Side chains at an antibody interface with an XRE family regulator

A phenylalanine, set in a loop between two helices, is the lone aromatic residue in a patch otherwise rich in leucine, arginine and glutamate. The patch belongs to our target, an XRE family transcriptional regulator from Bacillota, possibly one domain of the full protein. The binder is an antibody Fv. All structures and binding effects here are computed, not measured, and may be mistaken.

Target: MLGTRIAALRREAGLSQAELAQRLQVSPSALGMYEQERREPSMQTLVKLSRELGVTTDYLLTGTPAEKERAELEEMLLGRIRAADQRLEQRRERPFSREELAVLFAAMLMEE

Starting binder: VH: EVQLVESGGGLVQPGGSLRLSCAASGYTFSNYLINWVRQAPGKGLEWMGWIFVEFAKTIYADSVKGRFTFSLDTSKSTAYLQMNSLRAEDTAVYYCARTKKFFVLGYWGQGTLVTVSS VL: DIQMTQSPSSLSASVGDRVTITCKASQNISSWLAWYQQKPGKAPKALIYSASTLLSGVPYRFSGSGSGTDFTLTISSLQPEDFATYYCQQSYDFLFTFGQGTKVEIK

Computed backbone of the complex, before any changes:
Amino acid sequence: MLGTRIAALRREAGLSQAELAQRLQVSPSALGMYEQERREPSMQTLVKLSRELGVTTDYLLTGTPAEKERAELEEMLLGRIRAADQRLEQRRERPFSREELAVLFAAMLMEE
Amino acid sequence: EVQLVESGGGLVQPGGSLRLSCAASGYTFSNYLINWVRQAPGKGLEWMGWIFVEFAKTIYADSVKGRFTFSLDTSKSTAYLQMNSLRAEDTAVYYCARTKKFFVLGYWGQGTLVTVSS
Amino acid sequence: DIQMTQSPSSLSASVGDRVTITCKASQNISSWLAWYQQKPGKAPKALIYSASTLLSGVPYRFSGSGSGTDFTLTISSLQPEDFATYYCQQSYDFLFTFGQGTKVEIK
């Protein structure tokens, strides 16, 4: 469960809810709601969580014990990033930003 | 439970305009893509584009680019499809669909019929 | 744009038949392919994503295979509720294109 993983990882990092909330630029009550699964964090917040807690968004969302063995997934996603950039360039459109790509890939892994 | 409900379809004359709505519920609206897909009577599915709610980033299929616009009202968890300069070939059932894992279109509305006729 | 070409455009089959539908991409899309079933008057229903992974609740008589440019949907033993139109769709380049559809009719 996403909320329980956030709380566990936060405690493993030695951070209070207030300390993590400050790093995420959210209120401590919003973080508390995420951890209690009363509110789902935004994809941007999930990306910040993965950075601050030192895990992948895949691990946050799925809880797989193989978070350190992600080379196959990353290689597959890099191919898609290259393809997306090539298609947008061919259409003379703005390429995806790094933030947009990170959030799109997090959304791709949502089980719902 | 994830639900999508389209509305706003009807009869419109060529050259007219129409706005469709896609009301979403049961999930965090900002976290997903809303796709628009249409199907002319007796024809196959035609992908029209998507909007990624969090960034309001849009991608349009070439067939609708310039005439159709996607928009959002996040306070109502609703996506909109604005259709302008309608033509007879735009007659179709219009669906909204939300992505699931690996961007499969796992959730669909019931569709709303747009008829463009003199 | 990535073109998705299905064959056949339609077929007639009997209950119990093995049905095979193919989908060909105009370029390598790895395994970023989904299959959908649509019955008349209804919204499409997703069957398979990532070329071969069945969605929850989809009967095991449905299977998908392929990668790169050539993909196959197989119904191992056709049932009465399987008479429908089937679509493939690529999601490789974020410009999600559908195949033209394959109508499966009762013989």

Binder residues are marked heavy or light and numbered sequentially along each chain; unmarked numbered residues are the target's. Each candidate makes one replacement in the template, the best design so far, and is compared with it. The first template is the starting binder, which the prediction cannot place reliably on the target.

What does heavy Lys100Gly do in CDR-H3, where the lysine has no known partner?

Prediction: Predicted binding is unchanged. Glycine, with no side chain, only grazes Met108.

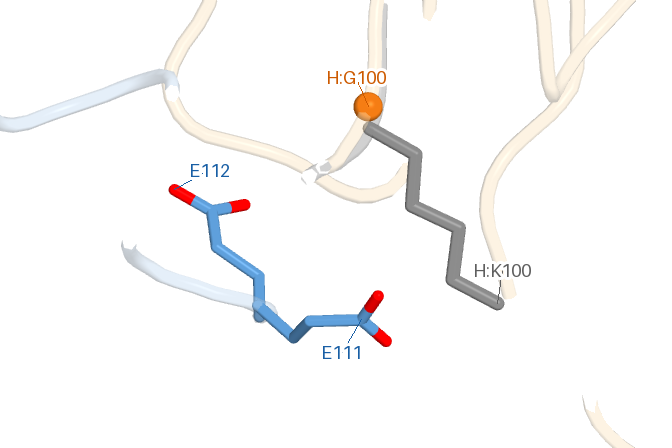
Heavy Lys100Gly with target Glu111 and Glu112, the old side chain gray, the new orange and the target's residues blue. Each close-up shows one of several predicted models, with close polar atoms joined by dashes; some don't hold up in repeat predictions, and the text doesn't count them.

What if the same lysine becomes a ring, in heavy Lys100His?

Prediction: The candidate comes out level. Exchanging a full positive charge for mostly neutral histidine leaves the binder's position uncertain.

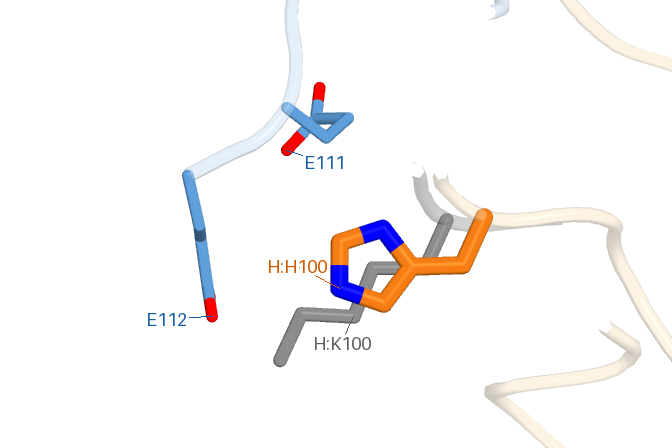
Heavy Lys100His with target Glu111 and Glu112.

How does heavy Lys57Ile fare in CDR-H2, where this lysine also lacks established contacts?

Prediction: The predicted effect is neutral. A branched, nonpolar side chain brings no dependable placement.

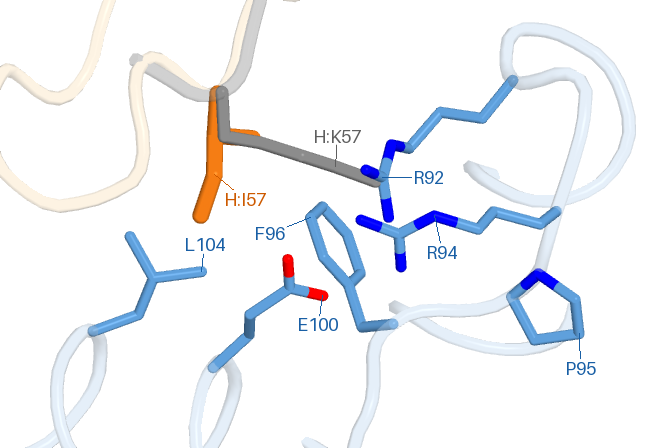
Heavy Lys57Ile with target Arg94, Phe96 and Glu100.

What follows from light Gln27Ala in CDR-L1, whose glutamine has no assigned contact?

Prediction: It is predicted to bind about as well. The small alanine makes no consistent contact with the target.

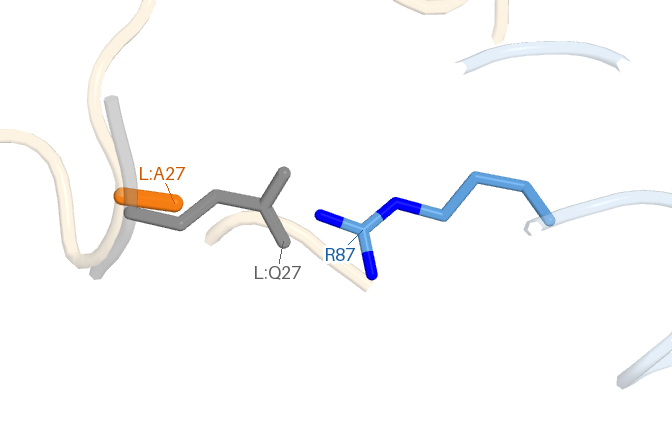
Light Gln27Ala with target Arg87.

What does heavy Phe55Asn change, replacing a CDR-H2 ring whose partners are unknown?

Prediction: Predicted binding stays much the same. With the small polar amide, the arrangement remains unresolved.

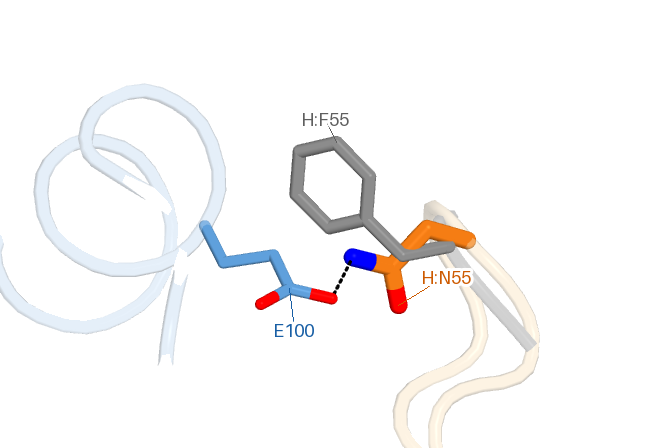
Heavy Phe55Asn with target Glu100, the old binder laid onto the new pose.

How does heavy Thr28Asp act in CDR-H1, where threonine has no identified neighbor on the target?

Prediction: The candidate ties in the prediction. The added negative charge does not settle where the binder sits.

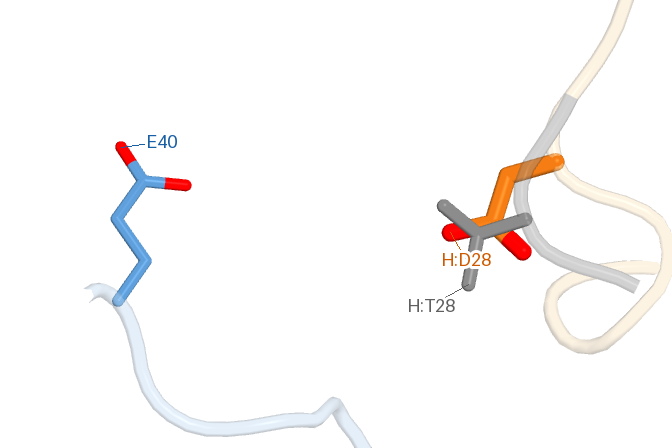
Heavy Thr28Asp with target Glu40.

What happens with heavy Lys57Asn, which swaps that unplaced CDR-H2 lysine for an amide?

Prediction: Predicted binding is unchanged. Asparagine rests against Phe96 and hydrogen-bonds to Glu100, but these contacts are apparently insufficient.

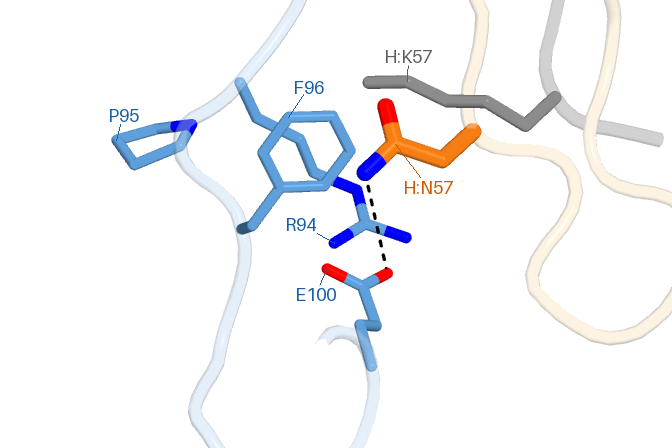
Heavy Lys57Asn with target Phe96 and Glu100.

What does heavy Tyr107Arg do in CDR-H3, where tyrosine has no known contact?

Prediction: The predicted effect is negligible. Arginine forms a salt bridge with Glu112, the target's last residue; an ion pair at a chain end may be too mobile to add much.

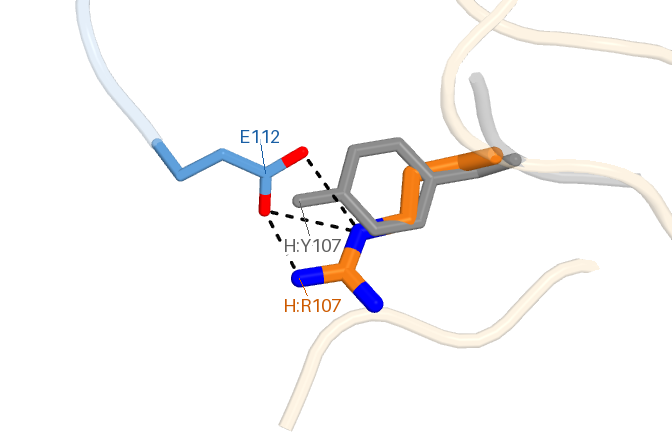
Heavy Tyr107Arg with target Glu112.

How does heavy Leu33Phe fare, enlarging a CDR-H1 residue with no established partner?

Prediction: It comes out even in the prediction. The extra nonpolar bulk yields no trustworthy pose.

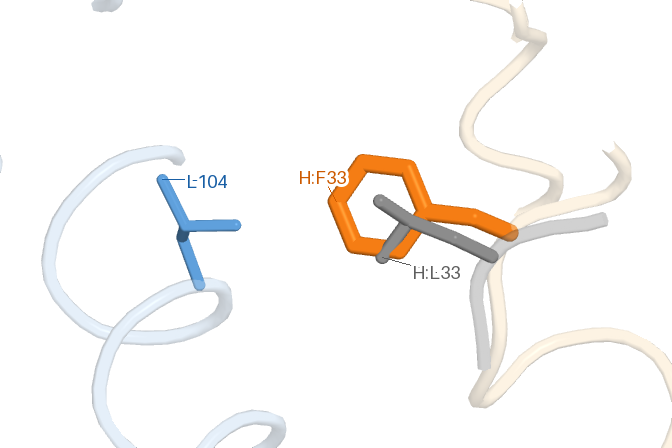
Heavy Leu33Phe with target Leu104.

What about heavy Phe102Tyr, adding a hydroxyl to a CDR-H3 ring whose contacts are undetermined?

Prediction: It is predicted to bind similarly. Its hydrogen bond with Met108 joins backbone to backbone and so does not use the hydroxyl.

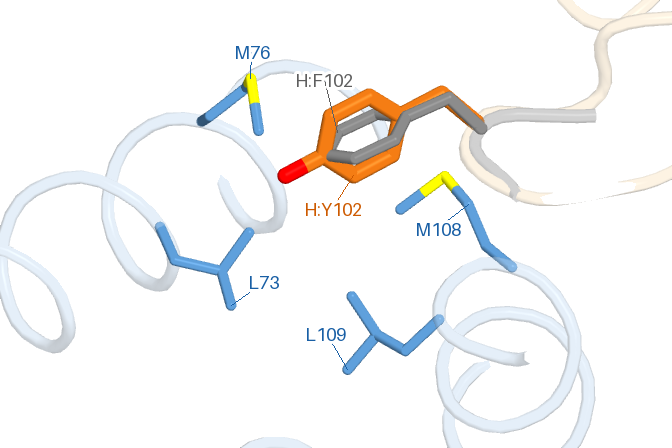
Heavy Phe102Tyr with target Leu73, Met76, Met108 and Leu109.

What does light Leu95Met do in CDR-L3, where leucine has no assigned partner?

Prediction: Predicted binding holds steady. The flexible methionine lies against Arg87, with no evident benefit.

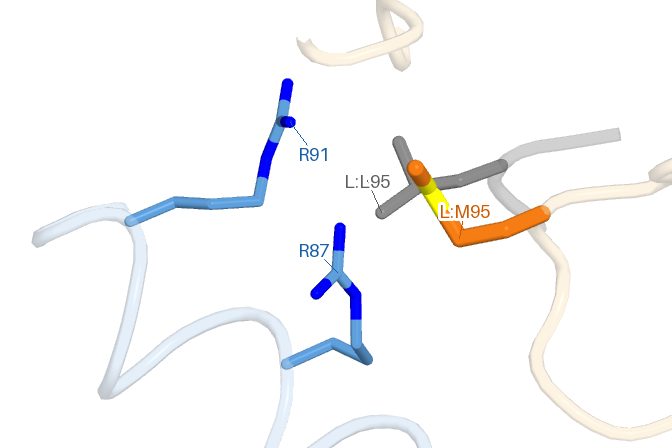
Light Leu95Met with target Arg87 and Arg91.

How does light Tyr92Leu fare, removing a CDR-L3 ring with no established contacts?

Prediction: The predicted effect is neutral. Leucine meets Ala83, a small nonpolar contact that seems not to be enough. The starting binder is still the template.

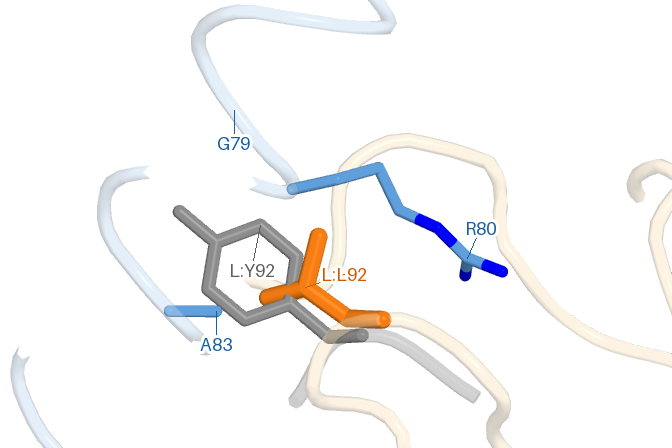
Light Tyr92Leu with target Arg80 and Ala83.

What does heavy Lys57Arg do, keeping the charge of the unplaced CDR-H2 lysine but changing its shape?

Prediction: This candidate is predicted to bind more tightly and becomes the template. Arginine lies against Arg94, Phe96 and Glu100, forms a salt bridge with Glu100, and hydrogen-bonds to the backbone of Arg94, despite that residue's like charge. Its flat, positive tip probably combines reach, packing and several hydrogen-bond donors in a way that lysine, isoleucine and asparagine cannot.

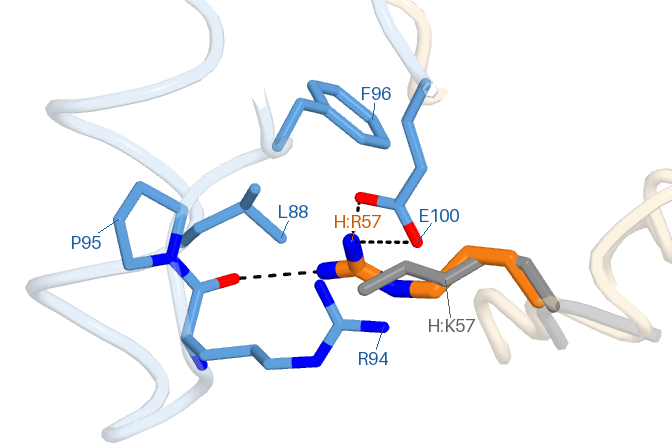
Heavy Lys57Arg with target Arg94, Phe96 and Glu100.

What comes of light Ser30Met in CDR-L1, where serine has no lasting contact with the target?

Prediction: Predicted binding is unchanged, so the template stays. Methionine reaches Met76. Elsewhere, heavy Glu54 and heavy Phe55 engage Gln44 and heavy Phe103 meets Arg80, while heavy Arg57 loses its packing against Glu100. The gains and the loss may offset each other.

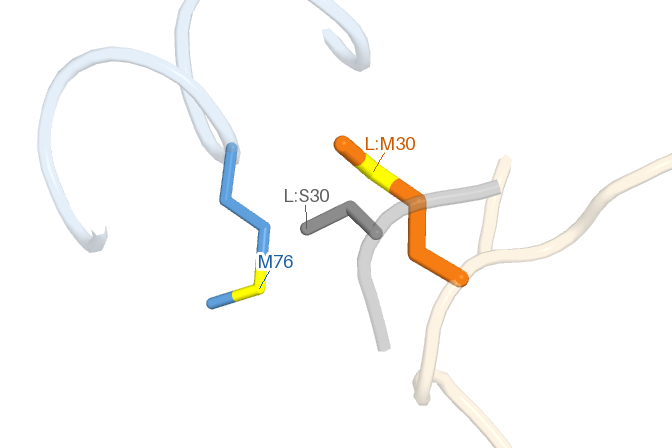
Light Ser30Met with target Met76.

How does light Tyr92Met fare? In this template, the tyrosine lies against Arg80 and Ala83, and its backbone hydrogen-bonds to Arg80.

Prediction: It comes out far ahead in the prediction and is carried forward. Methionine keeps only the Ala83 contact. Heavy Phe102 now packs against Leu73 and Leu77, and heavy Glu54 hydrogen-bonds to Gln44, while packing is lost between heavy Arg57 and Glu100 and between light Trp32 and Met108.

The local contacts do not explain so large a gain. A slim, flexible side chain may let neighboring loops seat better. Leucine also touched Ala83 without helping, but in a template lacking heavy Arg57, so either shape or context could account for the difference.

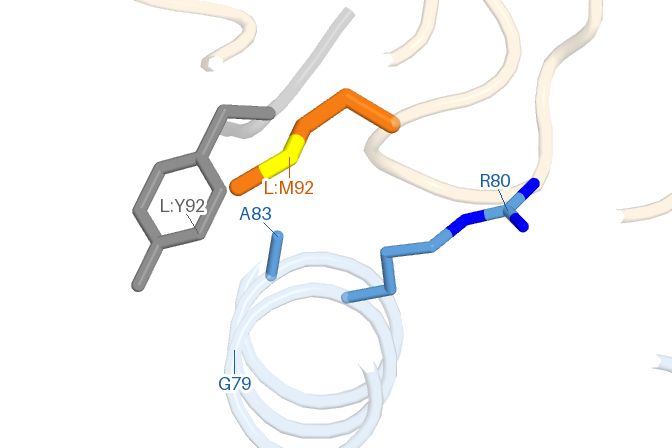
Light Tyr92Met with target Gly79, Arg80 and Ala83.

What does light Leu95Ile do, now that the leucine lies against Arg87 and Arg91?

Prediction: Predicted binding is improved, and this becomes the template. Isoleucine touches the same two arginines. Light Asp1 gains a salt bridge with Arg91 and heavy Arg57 regains its packing against Glu100, while heavy Asn31 loses a hydrogen bond to the Pro41 backbone and heavy Lys101 loses contact with Leu109. Branching next to the backbone may steady CDR-L3, an effect that neither leucine nor the methionine tried earlier would offer.

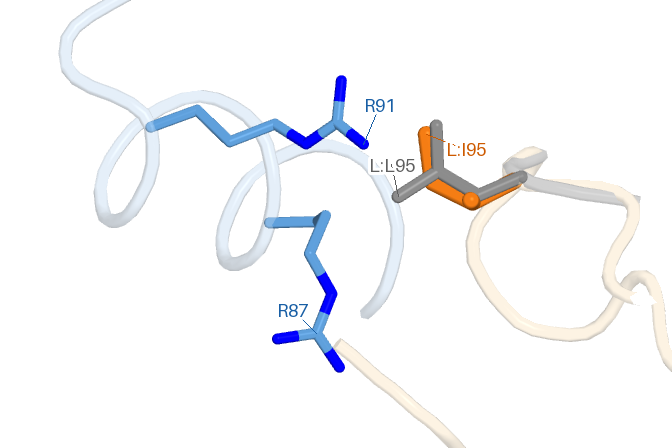
Light Leu95Ile with target Arg87 and Arg91.

What happens with light Phe94Asn, replacing a CDR-L3 ring that touches Arg80, Ala84, Phe96 and Met108?

Prediction: It is predicted to bind much more weakly and is set aside. Asparagine still touches Ala84 and Phe96 and adds a hydrogen bond to the Ala84 backbone, but no longer reaches Arg80 or Met108. Heavy Phe102 and light Ser91 lose hydrogen bonds to Arg80, and heavy Phe102 moves from Leu77 to Met76. New contacts from heavy Lys101 to Leu109 and heavy Phe103 to Arg80 do not compensate. The ring probably fills a largely nonpolar hollow and supports the contacts around it.

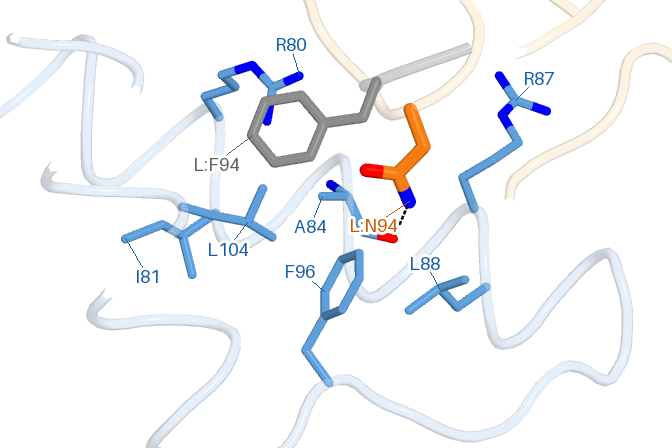
Light Phe94Asn with target Arg80, Ala84 and Phe96.

The best design carries heavy Lys57Arg, light Tyr92Met and light Leu95Ile. It has a confidently modelled interface and is predicted to bind far better than the starting binder.

Final binder: VH: EVQLVESGGGLVQPGGSLRLSCAASGYTFSNYLINWVRQAPGKGLEWMGWIFVEFARTIYADSVKGRFTFSLDTSKSTAYLQMNSLRAEDTAVYYCARTKKFFVLGYWGQGTLVTVSS VL: DIQMTQSPSSLSASVGDRVTITCKASQNISSWLAWYQQKPGKAPKALIYSASTLLSGVPYRFSGSGSGTDFTLTISSLQPEDFATYYCQQSMDFIFTFGQGTKVEIK

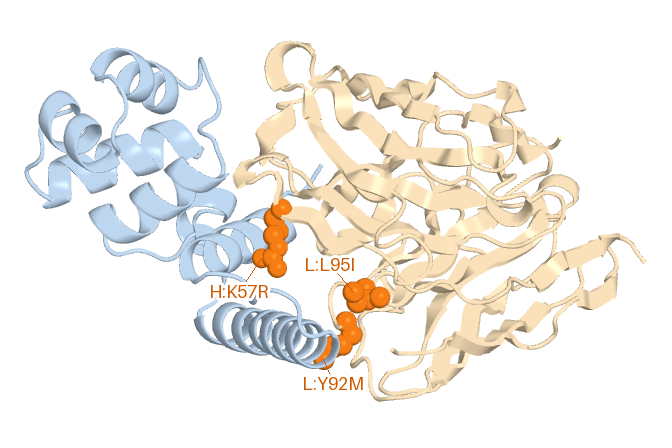
The whole final complex, target pale blue and binder pale orange, with side chains that differ from the start as orange spheres.

What does this target want? The predictions favor an aromatic ring at light 94, between Arg80, Ala84, Phe96 and Met108, and arginine at heavy 57, spanning the Arg94 backbone, Phe96 and Glu100. They favor flexible methionine at light 92, beside Ala83, and isoleucine at light 95, along Arg87 and Arg91.

In the final model, more rings cover the nonpolar surface: heavy Trp50 on Phe96, heavy Phe52 on Val103, Leu104 and Ala107, heavy Phe102 on Leu73 and Leu77, heavy Phe103 on Ala107 and Met108, and light Trp32 on Met76, Leu77 and Arg80. Opposite charges pair up around them: light Asp93 with Arg87, light Asp1 and heavy Asp62 with Arg91, heavy Lys65 with Glu93, and heavy Lys101 with Glu111. These roles are read from the structure and were not tested by replacement in the final design.

The predictions argue against trading the ring at light 94 for a small polar group, and against counting on one extra salt bridge or nonpolar contact. Most of the neutral replacements were made in a binder with no reliable pose, so they do not show that those positions are free to vary.